Student: The target is restriction endonuclease subunit S from Holdemanella, possibly just one domain of it.

Target sequence: SYYEKFDKCERCINDQIPFEIPNSWCWERLSSFCIINMGSSPKGNSINSDEKGGYEFHQGKSFFSSKHLLKSNVYTNQPTKLCPSSSVLLSVRAPVGKVNIVDRTICIGRGLASIKPFIDFEIELLYYFLTTLEPYFIDHSTGSTFKAITSNIVKECLLPVPPKNEQNRLLVAIKKIFSLLN

Starting minibinder: MTKKEIKQLIAKFAIPSITDEKHAKDFKEKLKEIIEEYKDDEEMQKKLKKVEKAFEEIFKENKEYYDKKKK

Backbone model:
Amino acid sequence: SYYEKFDKCERCINDQIPFEIPNSWCWERLSSFCIINMGSSPKGNSINSDEKGGYEFHQGKSFFSSKHLLKSNVYTNQPTKLCPSSSVLLSVRAPVGKVNIVDRTICIGRGLASIKPFIDFEIELLYYFLTTLEPYFIDHSTGSTFKAITSNIVKECLLPVPPKNEQNRLLVAIKKIFSLLN
Amino acid sequence: MTKKEIKQLIAKFAIPSITDEKHAKDFKEKLKEIIEEYKDDEEMQKKLKKVEKAFEEIFKENKEYYDKKKK
């Protein structure tokens, strides 16, 4: 059985897990092992197209690629929320659920959340795990025409967490399967 | 089924199928159905059969790995 702590109690979460995992792994809420920053758009007059003018700014997923974030064409000298290097970006405004890896510090706006582990967790493995959650994020989005997901939906999603020494083995396997389809 | 839908299906099943024998069996059955659906598309047949073979090798290696940790 799978449990989580809630105040001074434990509760069973067996009805929430999507599949069985090895005994050496555990199910964790994303916020229990990652720092999650919901983006916040800087003031319009701080945004410019000059590379010397500040931090690269991303309002939403416009510069997502198949895996790695492309450079934007705008910058801000008054950043609001910074996404650190080696993070996974998640689109939290329509269309919700897409993810990309970023390996540089950027400013993120209201359409994005950044997710960075504070434990030893391969960022590329986190990326693949979050890719599998796109249907979950879509299903939990709110609104009619302009769907969005809340910080609580992001924080509370369940992910399997293998020990560090198993993560690289798993990542090699996952990358092999996905590359054969490209 | 479209190529996009196939990628989404494989992404959904790849992680649990590596670690869970029941999901591995279900995924193998789904792959065989998809391979039959694409019997007239030689490029896609090649890719899907490579995925099937890679998956079986990966599952076997992971099962052996985790079976050793129990001993």
């Amino acid at each position: 059985s799978y449990y989580e702590k809630f105040d001074k109690c434990e509760r069973c979460i067996n009805d929430q897990i999507p599949f069985e995992i090895p005994n050496s792994w555990c199910w964790e809420r994303l916020s229990s092992f990652c720092i999650i920053n919901m983006g916040s758009s800087p003031k319009g007059n701080s945004i410019n197209s000059d590379e010397k003018g500040g931090y690269e700014f991303h309002q939403g997923k416009s510069f997502f690629s198949s895996k790695h974030l492309l450079k934007s064409n705008v910058y801000t000298n008054q950043p609001t929320k910074l996404c650190p290097s080696s993070s996974v970006l998640l689109s939290v405004r329509a269309p919700v659920g897409k993810v990309n890896i970023v390996d540089r510090t950027i400013c993120i706006g209201r359409g994005l959340a950044s997710i960075k582990p504070f434990i030893d967790f391969e960022i590329e493995l986190l990326y693949y795990f979050l890719t599998t959650l796109e249907p979950y994020f879509i299903d939990h989005s709110t609104g009619s025409t302009f769907k969005a997901i809340t910080s609580n939906i992001v924080k509370e999603c369940l992910l399997p967490v293998p020990p560090k020494n198993e993560q690289n083995r798993l990542l090699v396997a996952i990358k092999k399967i996905f590359s054969l389809l490209n | 089924m479209t190529k996009k839908e196939i990628k989404q299906l494989i992404a959904k099943f790849a992680i649990p199928s590596i670690t869970d024998e029941k999901h591995a069996k279900d995924f193998k059955e789904k792959l065989k159905e998809i391979i039959e659906e694409y019997k007239d598309d030689e490029e896609m047949q090649k890719k899907l059969k490579k995925v099937e073979k890679a998956f079986e090798e990966i599952f076997k290696e992971n099962k052996e790995y985790y079976d050793k940790k129990k001993k």

Tutor: Every structure and change in binding here is computed, not measured.

Student: Is the mutant with leucine in place of the binder's Ile15 and threonine in place of its Ile58 worth pursuing?

Tutor: Not for binding; the prediction is about unchanged, so the starting design stays. In helix 1, Leu15 keeps isoleucine's contacts with target Phe19 and Phe129 and adds Trp25 and Pro160. In helix 3, the smaller, polar Thr58 only grazes target Ala173 and Ile177, where isoleucine sits snugly. A gain and a loss may cancel.

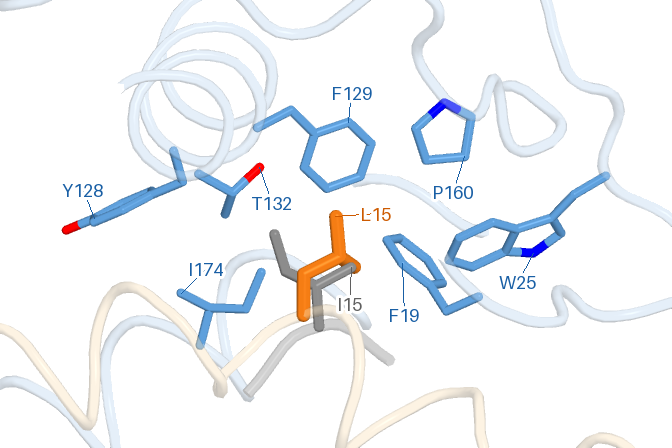
Leucine in place of binder Ile15, near target Phe19, Trp25, Phe129 and Pro160, with the old side chain gray, the new orange and target residues blue. Only one of the repeated predictions is pictured each time, with dashes for its possible hydrogen bonds; the text goes by what most predictions agree on, which may be fewer bonds.

Student: Say whether threonine in place of Ile58, with leucine in place of Lys69, raises binding.

Tutor: It doesn't; predicted binding is flat, and neither is kept. Thr58 again loosens its hold, and uncharged Leu69 gives up lysine's salt bridge to target Glu166. A new hydrogen bond from binder Asp20 to the backbone of target Glu20 may compensate.

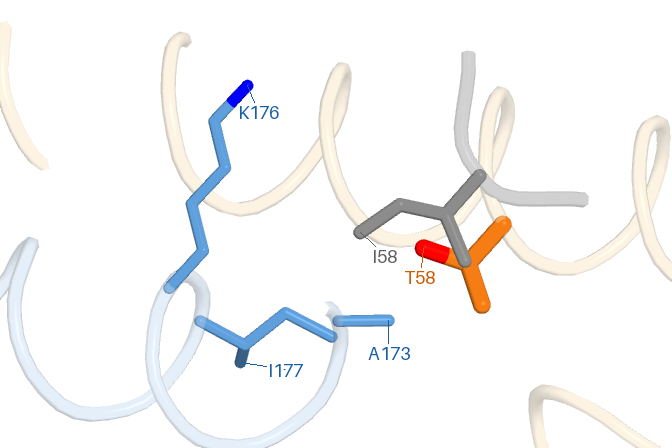
Threonine in place of binder Ile58, near target Ala173 and Ile177.

Student: How do tryptophan in place of Pro16 and serine in place of Asp20 alter recognition of the target?

Tutor: Predicted recognition improves, making this the best design so far. Trp16, in helix 1, meets target Phe19 as proline does, but offers more nonpolar surface. In the loop, Ser20 loses aspartate's faint contacts and removes a negative charge near target Glu20. Either could help. Binder Tyr65 also gains a hydrogen bond to target Asn165.

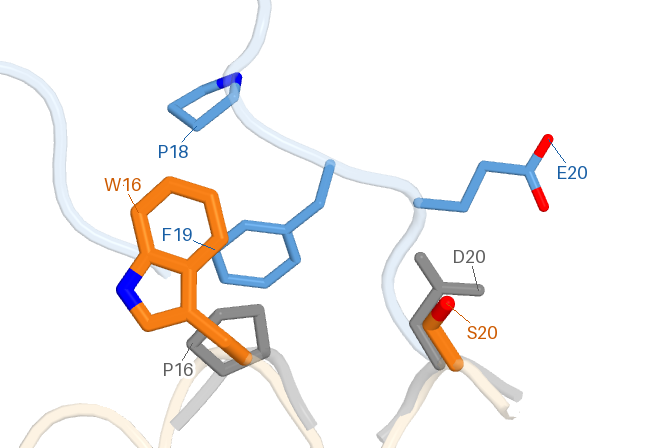
Tryptophan in place of binder Pro16 and serine in place of Asp20, near target Phe19 and Glu20.

Student: Does affinity rise or fall with serine in place of Lys12, leucine in place of Ile15 and valine in place of Leu48?

Tutor: Neither, by the prediction, so these are dropped. Ser12, like lysine, only brushes target Thr132, and Val48 loses a marginal contact with target Leu181. Leu15 keeps target Phe129 but trades Phe19 and Thr132 for Leu170 and Ile174, apparently an even exchange.

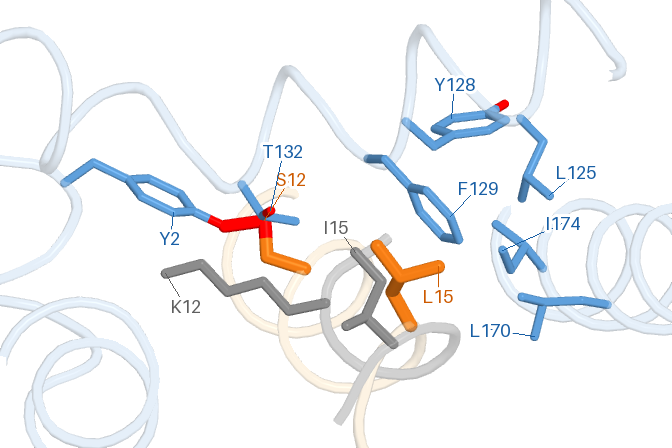
Leucine in place of binder Ile15 and serine in place of Lys12, near target Phe129, Thr132, Leu170 and Ile174.

Student: Is the mutant with isoleucine in place of Trp16, arginine in place of Lys30 and leucine in place of Ile58 worth pursuing?

Tutor: Yes, it is predicted to bind better and becomes the best design so far. Ile16 still lies against target Phe19, Leu58 still covers target Ala173 and Ile177, and position 30, in helix 2, stays off the interface. The new hydrophobic shapes may fit better, but these contacts don't reveal which replacement helps.

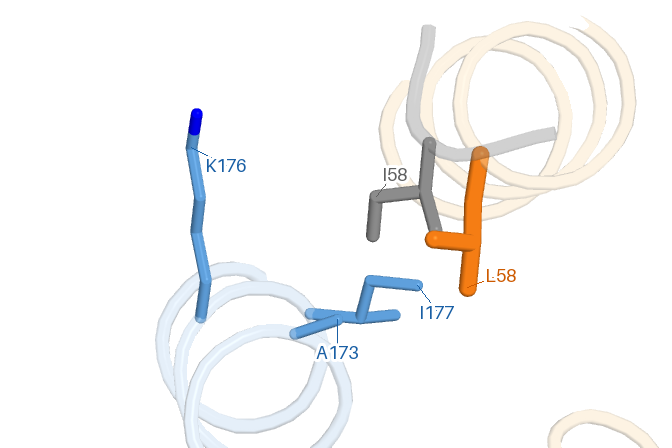
Leucine in place of binder Ile58, near target Ala173 and Ile177.

Student: Say whether leucine in place of both Ala14 and Ile15, with proline in place of Ile18, raises binding.

Tutor: It doesn't; computed binding is level, so none is carried forward. Leu14 has less contact with target Ile174 than alanine does, despite its size. Leu15 leaves target Phe19 for Leu125, Leu170 and Ile174. In the loop, Pro18 preserves the contacts with target Pro22 and Trp25. Hydrophobic contact seems mostly redistributed.

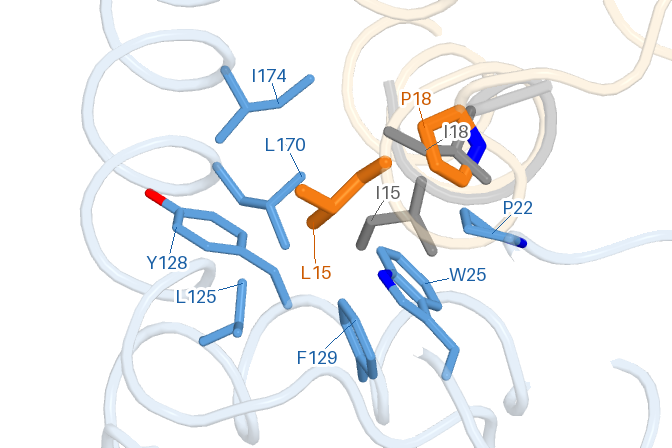
Leucine in place of binder Ile15 and proline in place of Ile18, near target Pro22, Trp25, Phe129 and Ile174.

Student: How do alanine in place of Glu61 and arginine in place of Lys69 alter recognition?

Tutor: Predicted recognition worsens sharply, and both are discarded. In helix 3, Ala61 loses glutamate's light touch on target Arg169, and Arg69, though positive, fails to keep the salt bridge to target Glu166. The earlier Leu69 mutant loses that bridge without a net penalty, so the bridge alone is a poor explanation. Losing the negative charge near Arg169 may matter.

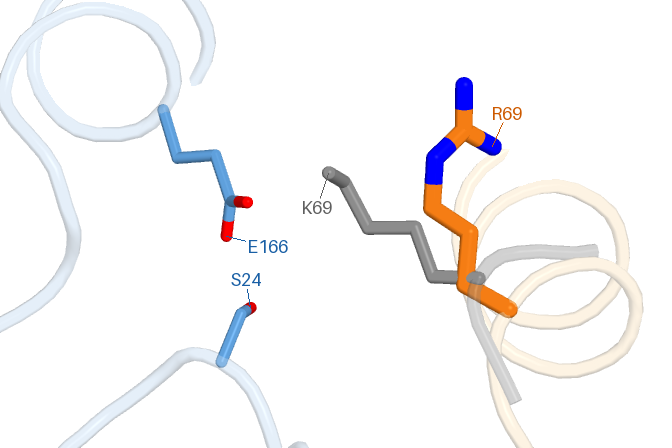
Arginine in place of binder Lys69, near target Ser24 and Glu166.

Student: Could you tell me whether arginine in place of Lys7, asparagine in place of Ala54 and glutamine in place of Glu61 gain or lose affinity?

Tutor: They lose a great deal of predicted affinity and aren't kept. Arg7, in helix 1, retains lysine's contacts with target Phe178, Leu181 and Asn182, even adding a hydrogen bond to the Leu181 backbone. However, Asn54 presses a polar group against target Leu180, and Gln61 loses touch with target Arg169. Either might be costly.

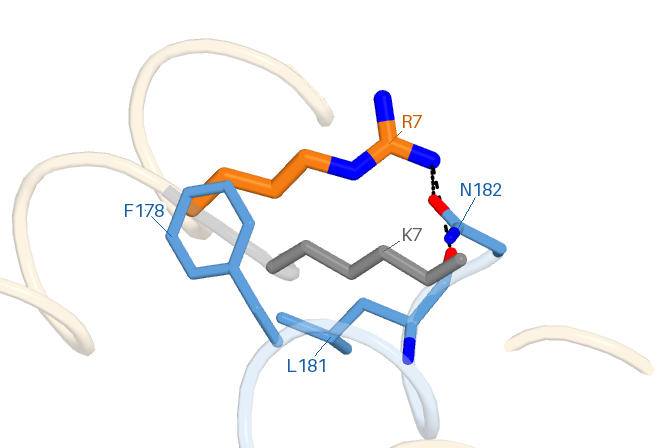
Arginine in place of binder Lys7, near target Phe178, Leu181 and Asn182.

Student: Is the mutant with tryptophan in place of Ile10, histidine in place of Lys50 and lysine in place of Tyr65 worth pursuing?

Tutor: No, it is predicted to bind far worse, and its position on the target is too uncertain to read new contacts. In the design we keep, Ile10 nestles against target Ile177 and Phe178, where tryptophan may be too bulky. Lys50 only skims target Leu180. Tyr65 hydrogen-bonds to target Asn165 and lies along Glu166 and Arg169, and that arginine could repel a lysine.

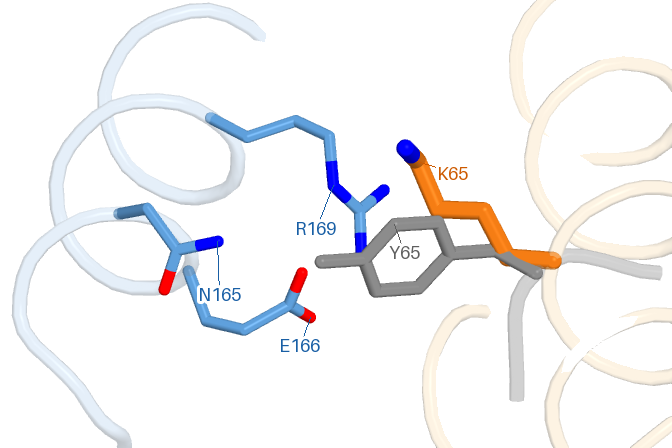
Lysine in place of binder Tyr65, with target Asn165, Glu166 and Arg169.

Student: Say whether asparagine in place of Lys12, with leucine in place of Tyr66, raises binding.

Tutor: It doesn't; it greatly lowers predicted binding, so both are dropped. Asn12 keeps the contact with target Thr132, making position 66, in helix 3, the likelier cause. Tyrosine there rests against target Pro22 and Glu166 and hydrogen-bonds to Trp25 and Glu166. Leucine, shorter and without a hydroxyl, keeps none of this.

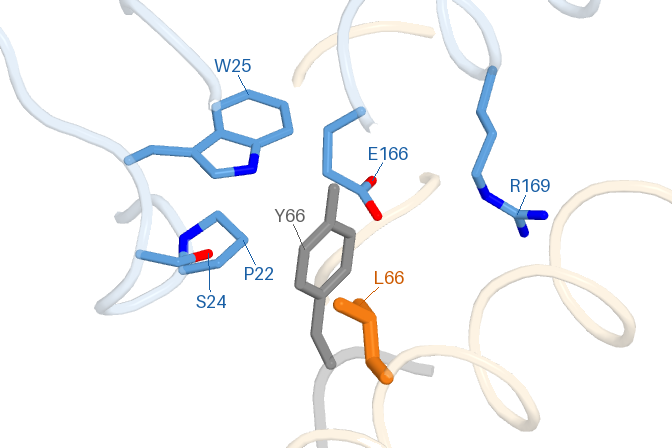
Leucine in place of binder Tyr66, near target Pro22, Trp25 and Glu166.

Student: How do leucine in place of Ile6 and arginine in place of Lys7 alter recognition?

Tutor: Recognition is much worse in the model, and neither stays. Leu6 loses isoleucine's contact with target Leu181. Arg7 keeps lysine's partners, but binder Ile10 slips from target Ile177 and Phe178 to Leu181, suggesting that helix 1 shifts. Both Arg7 mutants so far fare badly, though neither tests it alone.

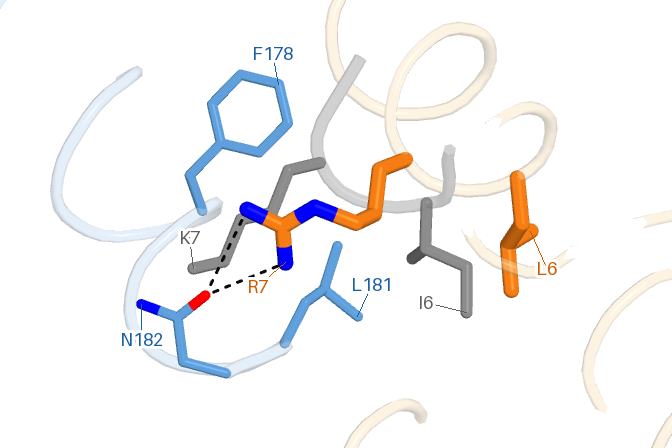
Arginine in place of binder Lys7 and leucine in place of Ile6, near target Phe178, Leu181 and Asn182.

Student: Does affinity rise or fall with aspartate in place of Lys4, glutamine in place of Val51 and glutamate in place of Lys70?

Tutor: Predicted affinity falls steeply, so these are set aside. Asp4 loses the contact with target Ser66, while position 70 stays at the fringe, by target Asn23. Gln51, in helix 3, hydrogen-bonds to the backbone of target Ile177, but puts an amide among Ile177, Leu180 and Leu181. That greasy patch probably suits valine better.

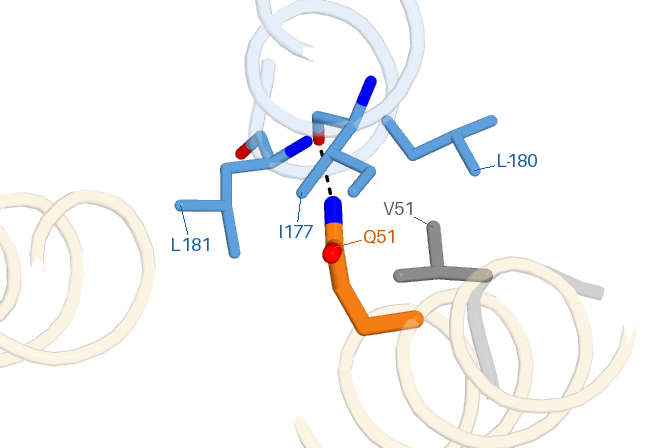
Glutamine in place of binder Val51, near target Ile177, Leu180 and Leu181.

Student: Is the mutant with threonine in place of Val51 and proline in place of Ala54 worth pursuing?

Tutor: No, its expected binding is far weaker, and we leave it. Thr51 brings a hydroxyl into the same patch and loses target Ile177. Pro54 contacts target Leu180, but lacks a backbone amide hydrogen and may distort helix 3.

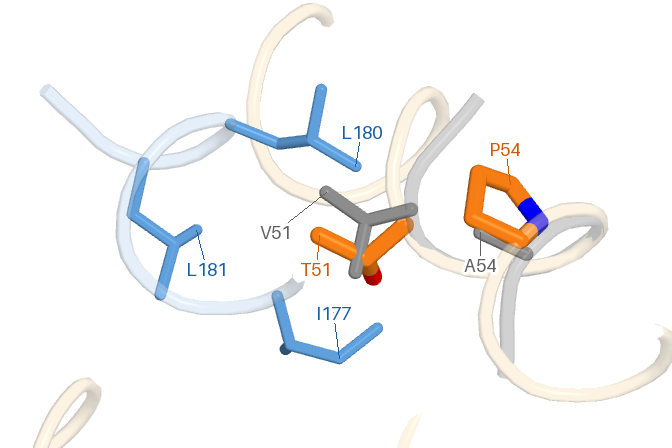
Threonine in place of binder Val51 and proline in place of Ala54, near target Ile177, Leu180 and Leu181.

Student: Say whether phenylalanine in place of Lys3, with histidine in place of Ala11, raises binding.

Tutor: It doesn't; predicted binding drops sharply, with no reliable placement of the binder, so neither is kept. Lys3 hydrogen-bonds to the backbone of target Leu181, which a phenylalanine side chain cannot do. Ala11 tucks against target Tyr128 and Phe178, where histidine may be too large or polar.

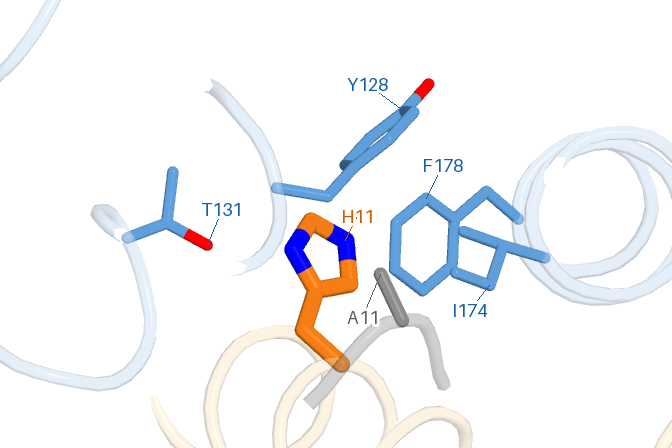
Histidine in place of binder Ala11, with target Tyr128 and Phe178.

Student: How do tyrosine in place of Lys12 and leucine in place of Ile15 alter recognition?

Tutor: Modelled recognition worsens greatly, and the pair is discarded. Tyr12 still meets target Thr132, and Leu15 exchanges target Tyr128 for Trp25 and Pro160. Binder Lys4 comes near target Lys98, a possible repulsion, but the contacts hardly explain so large a loss. Earlier Leu15 mutants hold level, which casts suspicion on the tyrosine.

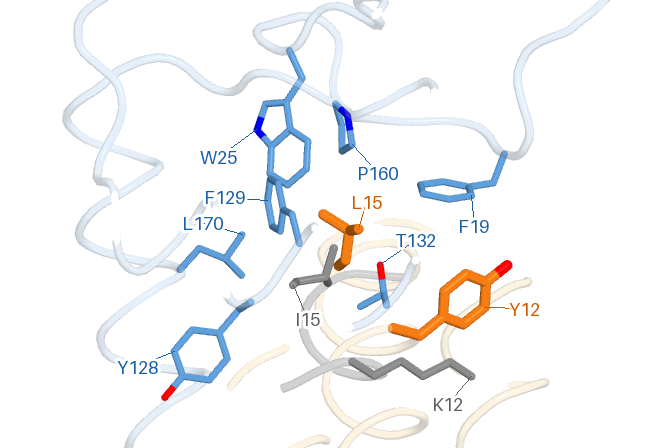
Leucine in place of binder Ile15 and tyrosine in place of Lys12, near target Phe19, Trp25, Phe129 and Thr132.

Student: Could you tell me whether valine in place of Ala11 and leucine in place of Ile15 gain or lose affinity?

Tutor: They gain predicted affinity, giving the best design so far. Val11 keeps alanine's partners, target Tyr128 and Phe178, and may fill the space beside those rings more fully. Leu15 contacts target Phe19, Trp25, Phe129 and Pro160, just as in the previous mutant. That points toward valine or the pairing, although valine is never tested alone.

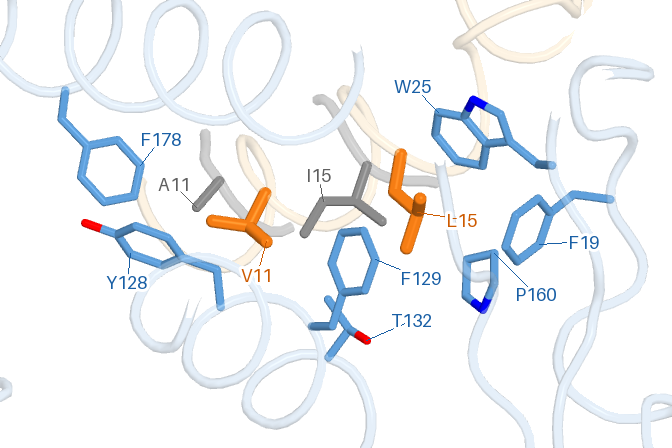
Valine in place of binder Ala11 and leucine in place of Ile15, near target Phe19, Trp25, Tyr128, Phe129 and Phe178.

Student: Is the mutant with isoleucine in place of Lys12 and tryptophan in place of Ile16 worth pursuing?

Tutor: No, it is predicted to bind worse, so both are dropped. Ile12 sits closer against target Thr132 and Trp16 keeps target Phe19, while binder Ile6 loses target Leu181. Tryptophan features in an earlier gain over proline, so it may simply suit this spot less than isoleucine, or Ile12 may carry the cost.

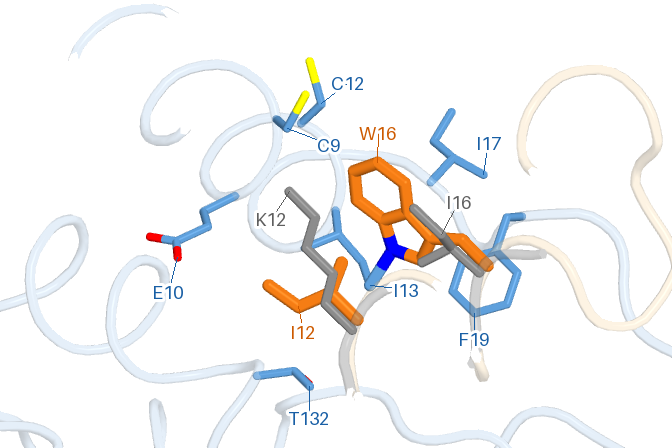
Tryptophan in place of binder Ile16 and isoleucine in place of Lys12, near target Phe19 and Thr132.

Student: Which design is best overall, and what does this target want?

Tutor: The one carrying Val11, Leu15, Ile16, Ser20, Arg30 and Leu58. Its modelled interface is confident, and it is predicted to bind far better than the start.

Final sequence: MTKKEIKQLIVKFALISITSEKHAKDFKERLKEIIEEYKDDEEMQKKLKKVEKAFEELFKENKEYYDKKKK

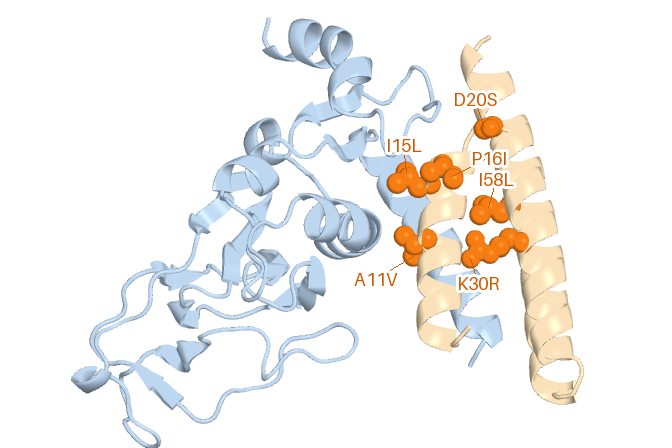
The final complex, with the target pale blue, the binder pale orange and side chains that differ from the start as orange spheres.

Tutor: The predictions favor medium-sized hydrophobic side chains over the target's nonpolar surface. Binder Ile6, Ile10, Val11, Val51 and Leu58 cover the target helix from Ala173 to Leu181, with Val11 also reaching Tyr128. Binder Leu15, Ile16 and Ile18 cover target Phe19, Pro22, Trp25, Phe129 and Pro160.

At the polar edges, they favor tyrosines at binder positions 65 and 66, which combine ring contact with hydrogen bonds to target Asn165, Trp25 and Glu166. Binder Asn62 bonds to target Arg169 and Lys69 pairs with Glu166, while Lys3 and Lys7 sit by target Leu181.

They argue against large rings at binder positions 10 to 12, polar residues at 51, asparagine or proline at 54, arginine at 7, and giving up Glu61 or Tyr66. Each warning comes from replacements made together, so the blame is inferred.